Reading the interface of a minibinder against an archaeal zinc-binding protein

The target is a zinc-binding protein from Archaea, or possibly one domain of it: MTKKVVVLPCSGVGKVYGTISREAAYKAVEELEPEKTSITCLPLLVMGDENAEKMVQGSPCIVINGCPSACATLATKKAGGNIVQIIDVTKMLKENRDLKPNQMAIRELDPKGKKLAEIIAEKISQEVDRILDSDKEGGG

The starting design is a minibinder of 72 residues: NHRVEVRKLKDSGNIRERQVRIPSNFSAREIDATLQEVAEQALEELGDLDGHLEVKEKLDGNYLAATIKAIQ

The predicted pose of the binder on its target:
């Protein structure tokens, strides 16, 4: 039985940091760690979709919060998910201050936003590997 | 048939309001892209891509139903 890590980005519709969190999650899940990760969307989880709830309840979760409300953390906790890592886009931005996006991008990030999303995606990938290596020692 | 449905609800002053219904079995990318697309269109019609968005969701059978309100 192959264990996967669930990645849960901020919904943040129309917010640049929400877009950054989702693009980072897509890159991590689709490109960097496709056999080690799963993803669902926060709207389904918030509304109690059975498949989304089963996914987050069955696996360790990494959440990415794009705004101060921490919606991904709150929704995942409410659904009974096991959050093993929280990534905050604004904290990542503080560590990469030259990458603050210059304008709102709903669907297409500007180059600074794309680079920040890439950095966050690499962080997600590192955390996935760390979690799964730790889980092997726990009998998974 | 499982398809996205978009409906104009109310356009009033500095408000553009849309309802979108998305099959709940769509992928996370597809659901998020659809919500973003409707939000972007509402903001464009409002004339203010930096406008405020309010989003309310509910499950309606096998659909995620979202009300997206763009407010200037």

The target site has a nonpolar patch formed by V13, C41, P43, L44 and M47. Around it lie the target's R22, Y26 and E30 on a helix, S11 and G14 on one loop, and M104, I106 and R107 on another. The binder meets this surface mainly with its first helix and its third and fourth strands.

All structures and effects on binding here are computed estimates, and none has been tested by experiment. Each mutant is compared with the template, meaning the best design so far. Residues belong to the binder unless marked as the target's.

1. D to T at position 32 replaces a helix aspartate that rests against target R22 and hydrogen-bonds to target Y26. Is the effect on affinity positive, negative or null? Strongly negative, the prediction says. The mutant cannot be placed reliably on the target, so there are no new contacts to read. Threonine has no charge, branches close to the backbone and sits poorly in helices, any of which might matter.

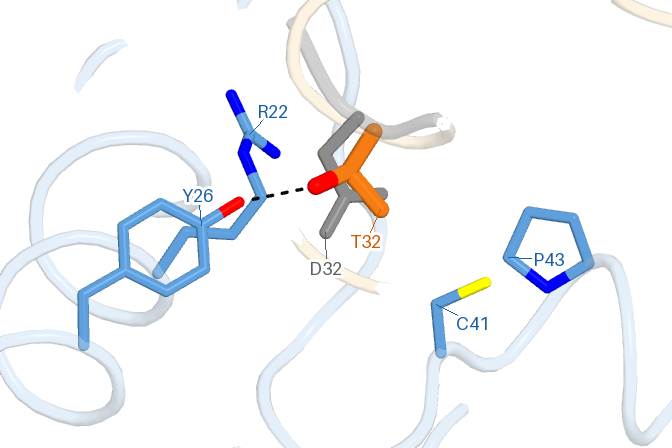
D to T at position 32 near target R22, Y26, C41 and P43, with the old side chain gray, the new one orange and target residues blue. Each close-up shows one of several predicted models, with close polar atoms joined by dashes; the discussion ignores those that don't recur across predictions.

2. This mutant combines R to A at position 29, K to A at position 58 and L to K at position 64. On the helix, R29 touches target Y26 and forms a salt bridge with target E30. On the strands, K58 grazes target M47 and L64 meets target P43. Would you expect these substitutions to help the binder engage? No, they should hinder it severely, and no dependable bound arrangement emerges. Losing the salt bridge or putting a charge against proline could be costly, but neither is tested alone.

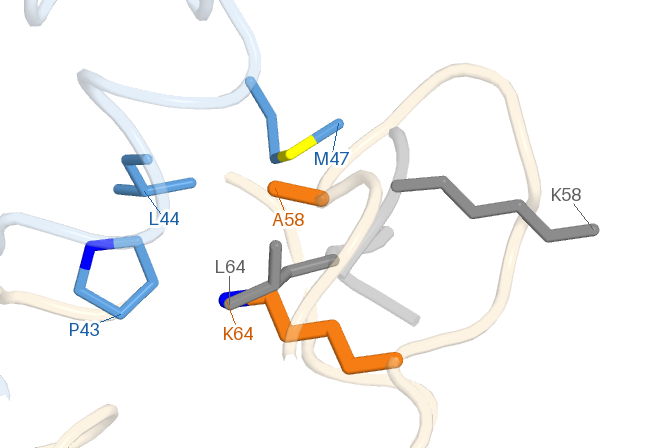
L to K at position 64 and K to A at position 58, laid onto the template's pose beside target P43, L44 and M47.

3. E to Y at position 57 replaces a third-strand glutamate lying against target P43 and M47. True or false: binding changes very little. False; predicted binding improves greatly, and this mutant becomes the template. Y57 keeps the same partners, while L64 gains contact with target L44. An aromatic ring probably suits proline and methionine better than a carboxylate, which is costly to take out of water.

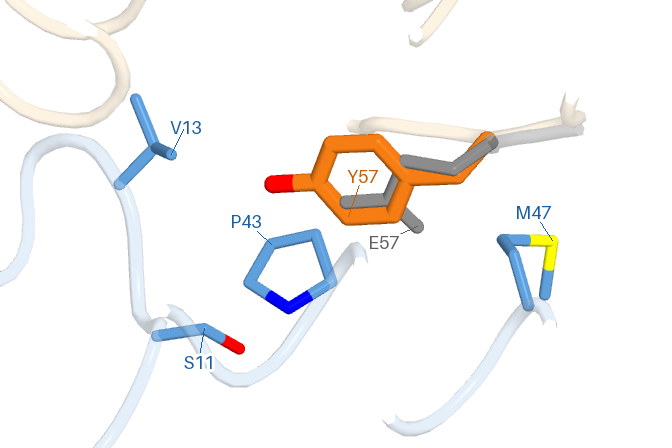
E to Y at position 57, with target S11, V13, P43 and M47.

4. Now take S to I at position 24, D to N at position 32 and L to K at position 59. Loop residue S24 skims target L44 and D49, D32 meets target R22 and Y26, and strand residue L59 touches target M47 and D49. How would you rate the set for affinity? Positive, most likely, and all three substitutions enter the template. I24 settles against target L44 and M47. N32 stays by target R22 but hydrogen-bonds to target S11 in place of Y26, and K59 retains target M47. L35, Y57 and L64 add nonpolar contacts, although E37 loses a salt bridge to target R107. Fuller coverage of the patch may explain the gain, but no single substitution can claim it.

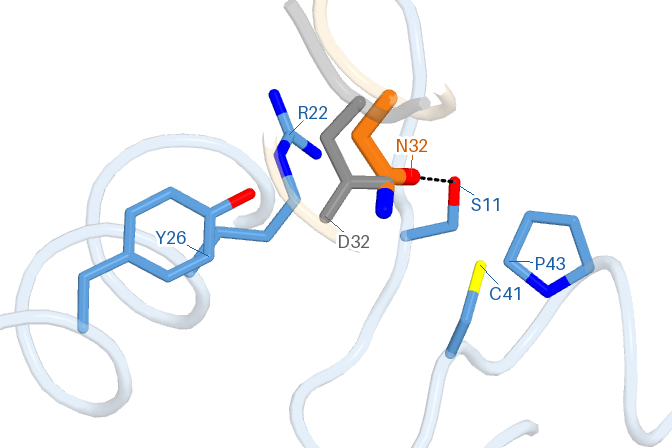
D to N at position 32, with target S11, R22, Y26, C41 and P43.

5. A to T at position 39 enlarges a helix residue that only brushes target V13. Should this help engagement? No, it is expected to hinder it. T39 makes fuller contact with target V13, but Q36 loses its hydrogen bond to the backbone of target G14. A branched, partly polar side chain may fit awkwardly where the helix passes this loop.

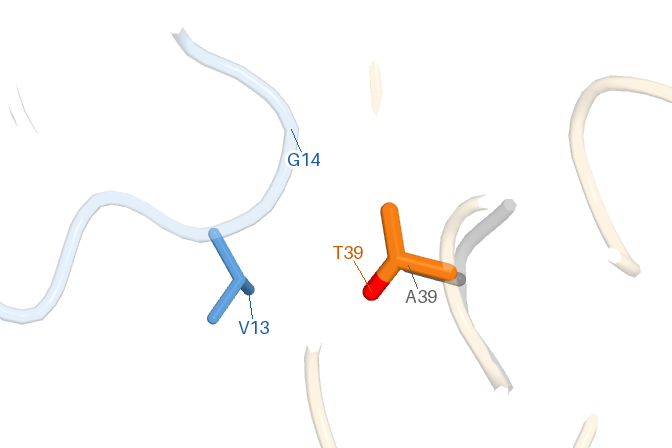
A to T at position 39, beside target V13 and G14.

6. The helix takes N to Y at position 32, Q to D at position 36 and E to L at position 40. In the template, N32 meets target S11 and R22, Q36 bonds to the target's G14 backbone, and E40 pairs with target R107. True or false: binding stays much the same. True, as modeled. Y32 adds target P43 and a hydrogen bond to the target's L42 backbone, D36 forms a salt bridge with target R22, and L40 lies against target G14 and A105 through R107. E37 and E44 now pair with target R107, while Y57 leaves target M47. Gains and losses may cancel, and the template stays.

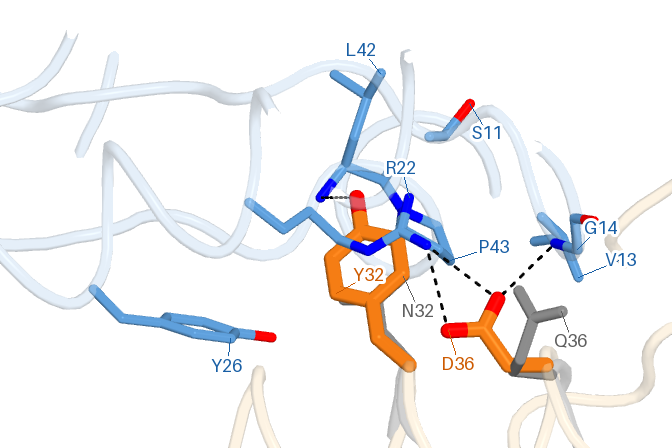
N to Y at position 32 and Q to D at position 36, with target residues including S11, G14, R22, L42 and P43.

7. Q to E at position 36 puts a charge on the residue that bonds to the target's G14 backbone. Is that positive, negative or null for affinity? Null, most likely. E36 trades that bond for a salt bridge with target R22 and contact with target R107. Nonpolar contacts grow around target V13 and shrink at target C41, L44 and M47, so the result looks like an even exchange.

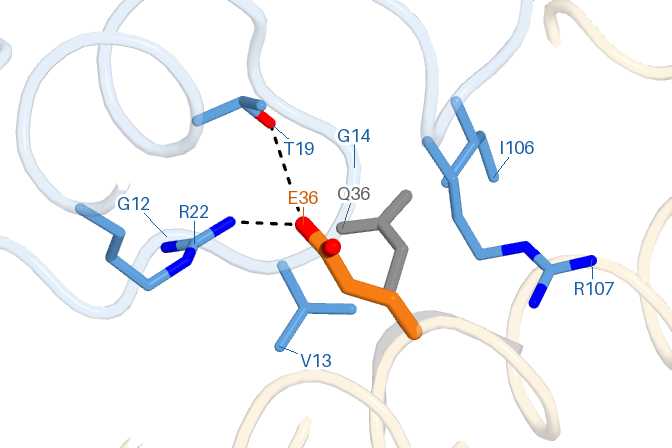
Q to E at position 36, with target residues including V13, G14, R22 and R107.

8. L to W at position 35 changes a helix leucine seated against target V13 and P43. Would you expect tryptophan to help? No, it should hinder engagement badly. W35 keeps both partners and reaches target S11, while Q36 loses its bond to target G14. The contacts alone hardly explain so large a drop; perhaps the ring is too bulky for the helix to seat properly.

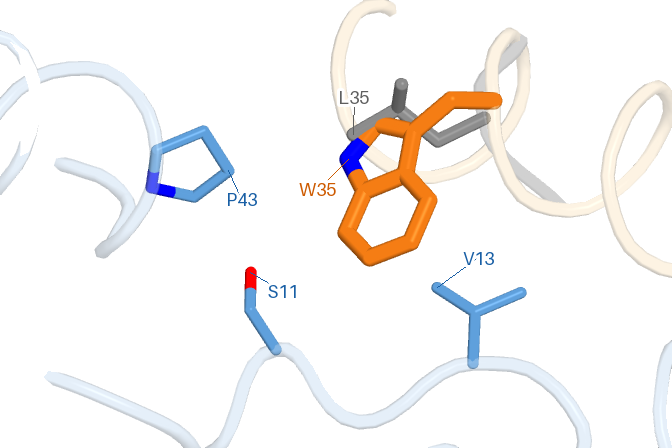
L to W at position 35, with target S11, V13 and P43.

9. N to Y at position 32 now comes alone, replacing the asparagine that bonds to target S11 and touches target R22. True or false: this makes little difference. False; predicted binding deteriorates. Y32 touches target S11, R22, C41 and P43 and bonds to the target's L42 backbone, but the bond to target S11 goes, and Y57 loses target M47. Accommodating tyrosine may cost more than its contacts repay. Its companions in mutant 6 apparently offset that cost.

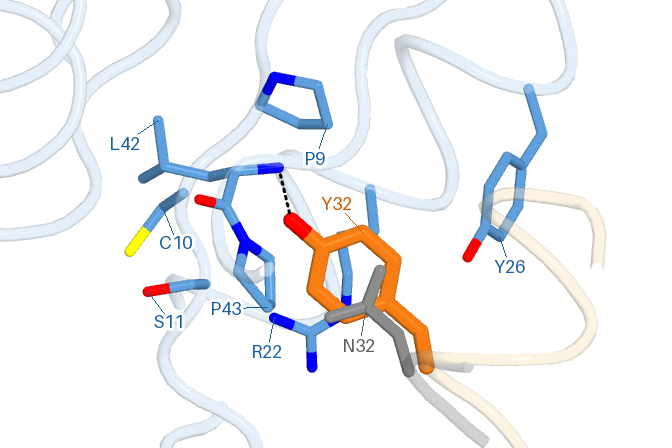
N to Y at position 32, with target residues including S11, R22, L42 and P43.

10. A to V at position 28 adds bulk to a helix residue touching target C41. How would you rate it for affinity? Probably null, by the prediction. V28 spreads across target I39, T40 and C41, and Q36 shifts its backbone hydrogen bond from target G14 to I106. There seems to be room for valine, but little reward.

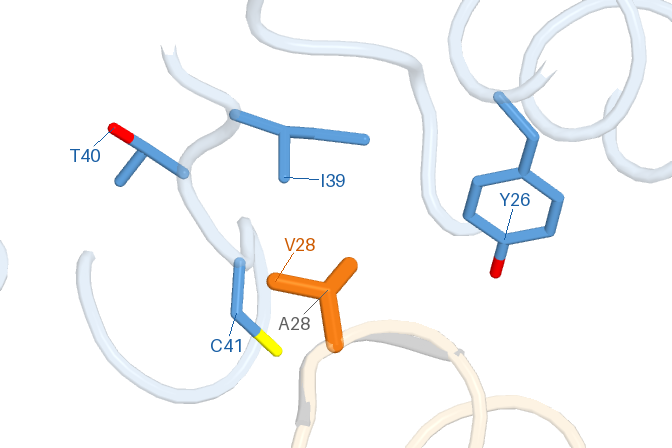
A to V at position 28, with target Y26, I39, T40 and C41.

11. Consider I to N at position 31, L to F at position 35 and L to R at position 49. On the helix, I31 covers target C41 and L44, and L35 covers target V13 and P43; loop residue L49 touches target M104. Will these help the binder engage? No, they should hinder it greatly, and the model finds no trustworthy placement. Polar groups at nonpolar contacts and extra bulk at position 35 are plausible causes that cannot be separated here.

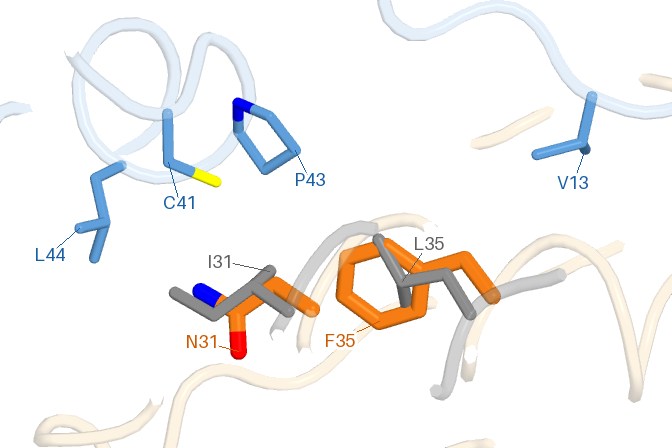
I to N at position 31 and L to F at position 35, with target V13, C41, P43 and L44.

12. N to F at position 32 swaps the amide beside target S11 and R22 for a plain ring. True or false: binding barely moves. True, in the prediction. F32 lies against target S11, R22 and P43, perhaps making up for the lost hydrogen bond. Y57 loses target M47 here too, so that loss alone cannot explain tyrosine's poorer showing. The comparison points instead to tyrosine's hydroxyl and added length.

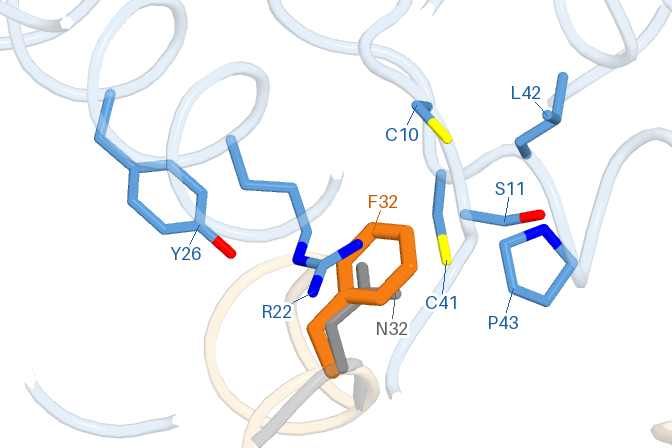
N to F at position 32, with target residues including S11, R22 and P43.

13. L to I at position 35 reshapes the side chain on target V13 and P43 without changing its size. Positive, negative or null for affinity? The expected effect is null. I35 retains only target P43, while L53 picks up target V13, and N32 and Q36 lose their hydrogen bonds to the target. Set beside tryptophan, this suggests that size matters more here than branching.

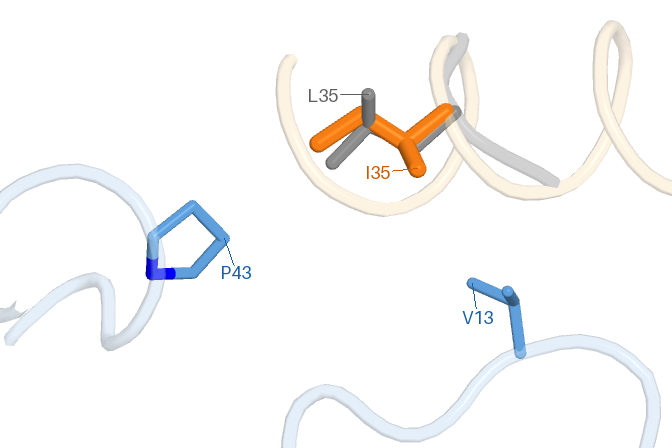
L to I at position 35, beside target V13 and P43.

14. This mutant carries A to P at position 28, L to K at position 35 and Y to F at position 57. Beforehand, A28 touches target C41, L35 meets target V13 and P43, and Y57 covers target P43, V46 and M47. Would you expect better engagement? No, it should be far poorer. P28 contacts target I39 through C41, K35 hydrogen-bonds to target S11 but leaves target P43, and F57 loses target V46. Burying lysine's charge is a reasonable suspect, though the proline or the missing hydroxyl could contribute.

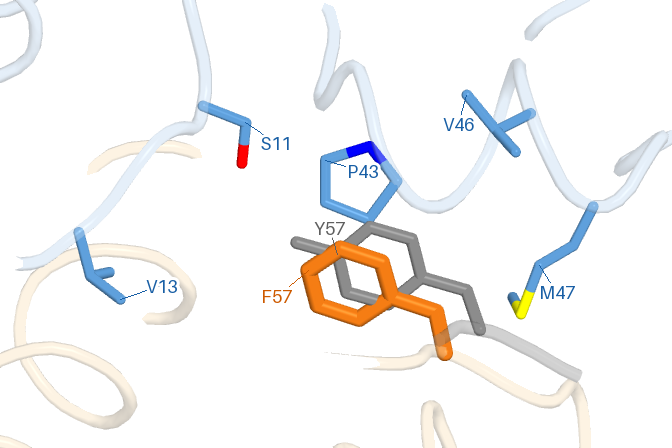
Y to F at position 57, with target S11, V13, P43, V46 and M47.

15. Y to L at position 63 alters a fourth-strand residue that scarcely reaches target M47. True or false: binding changes very little. True, as computed. Leucine stays just as marginal, which suggests that this position contributes little to the interface.

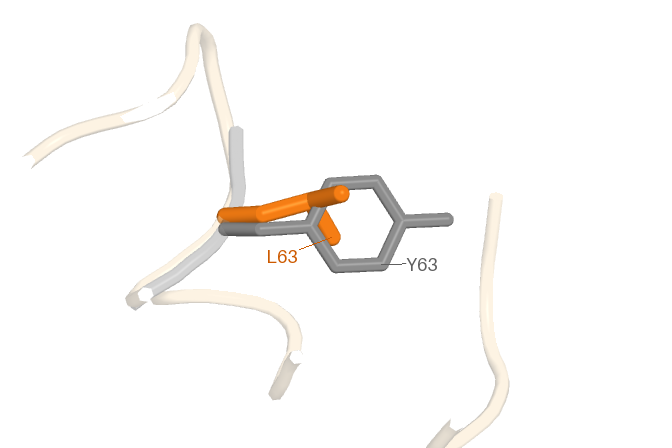
Y to L at position 63, with no target residue near enough to draw.

16. D to N at position 50 removes a charge from a loop residue in glancing contact with target M104. What is your rating for affinity? Null is the prediction. N50 rests more fully against that methionine, but this peripheral contact seems to count for little.

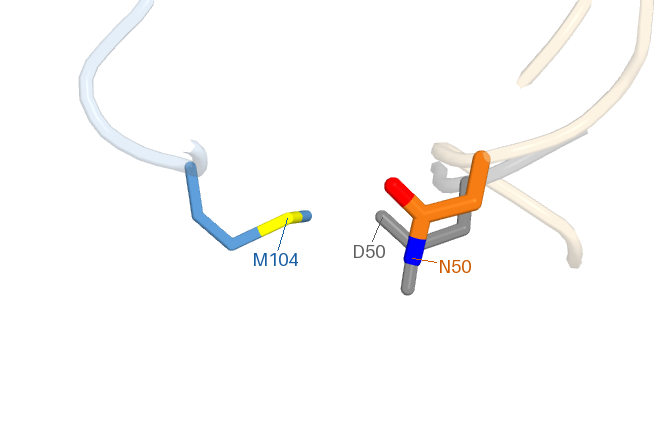
D to N at position 50, beside target M104.

17. L to R at position 43 changes a helix residue with no lasting target contact. Would you expect it to help? Yes, it should, and this mutant becomes the template. R43 lies against target G14 and hydrogen-bonds to its backbone. Arginine probably offers the reach and hydrogen-bond donors that leucine lacks, and glycine leaves its backbone accessible.

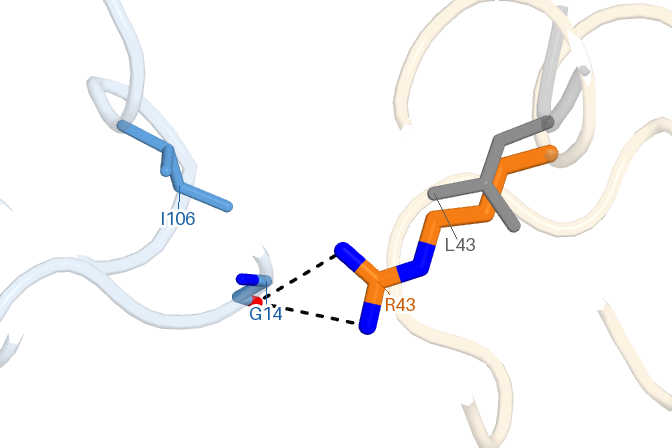
L to R at position 43, with target G14 and I106.

18. Here N to Y at position 32 joins Q to D at position 36 and K to R at position 59. In this template, N32 bonds to target S11 and touches target R22 and P43, Q36 meets target R107, and K59 meets target M47. True or false: binding is little affected. False; modeled binding weakens. D36 bonds to the target's G14 backbone and pairs with target R22, and R59 keeps target M47. However, Y32 lacks the bond to target S11, and L35 loses target P43. The result fits tyrosine's earlier cost without isolating it.

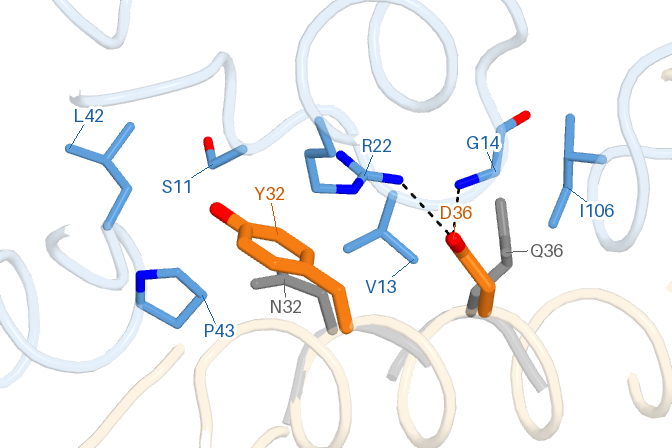
N to Y at position 32 and Q to D at position 36, with target residues including S11, G14, R22, P43 and I106.

The best design overall is mutant 17, which carries I24, N32, R43, Y57 and K59. Its interface is modeled with confidence, and it is predicted to bind far better than the start: NHRVEVRKLKDSGNIRERQVRIPINFSAREINATLQEVAEQAREELGDLDGHLEVKYKKDGNYLAATIKAIQ

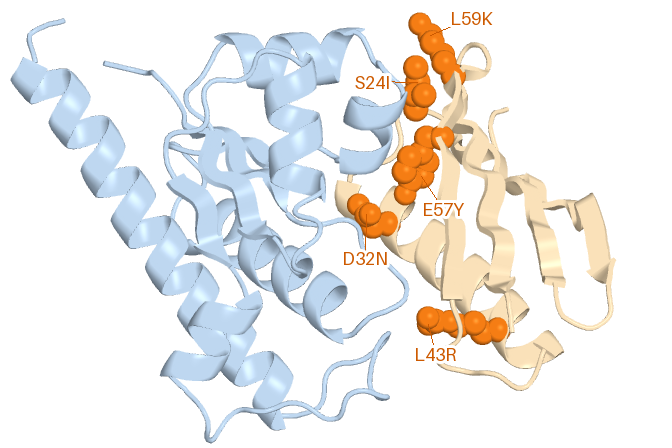
The whole final complex, with the target pale blue, the binder pale orange and side chains that differ from the start as orange spheres.

The predictions favor a binder that covers the target's nonpolar patch with well-fitted side chains. The clearest preference is tyrosine over glutamate at position 57, against target P43, V46 and M47. Position 35 suits leucine or isoleucine, and position 28 accepts alanine or valine. I24, I31 and L64 complete the cover, though none is tested alone.

Around the patch, the predictions favor arginine at position 43, reaching the target's G14 backbone, and asparagine at position 32 beside target S11, with phenylalanine about as good. R29 and E40 supply salt bridges to target E30 and R107, although their separate worth is unknown. Positions 36, 50 and 63 show some latitude.

The predictions disfavor threonine or tyrosine at position 32, tryptophan at 35 and threonine at 39. Less certainly, because the evidence comes from combined substitutions, they also argue against polar or charged side chains at positions 31, 35 and 64, where the binder faces the nonpolar patch.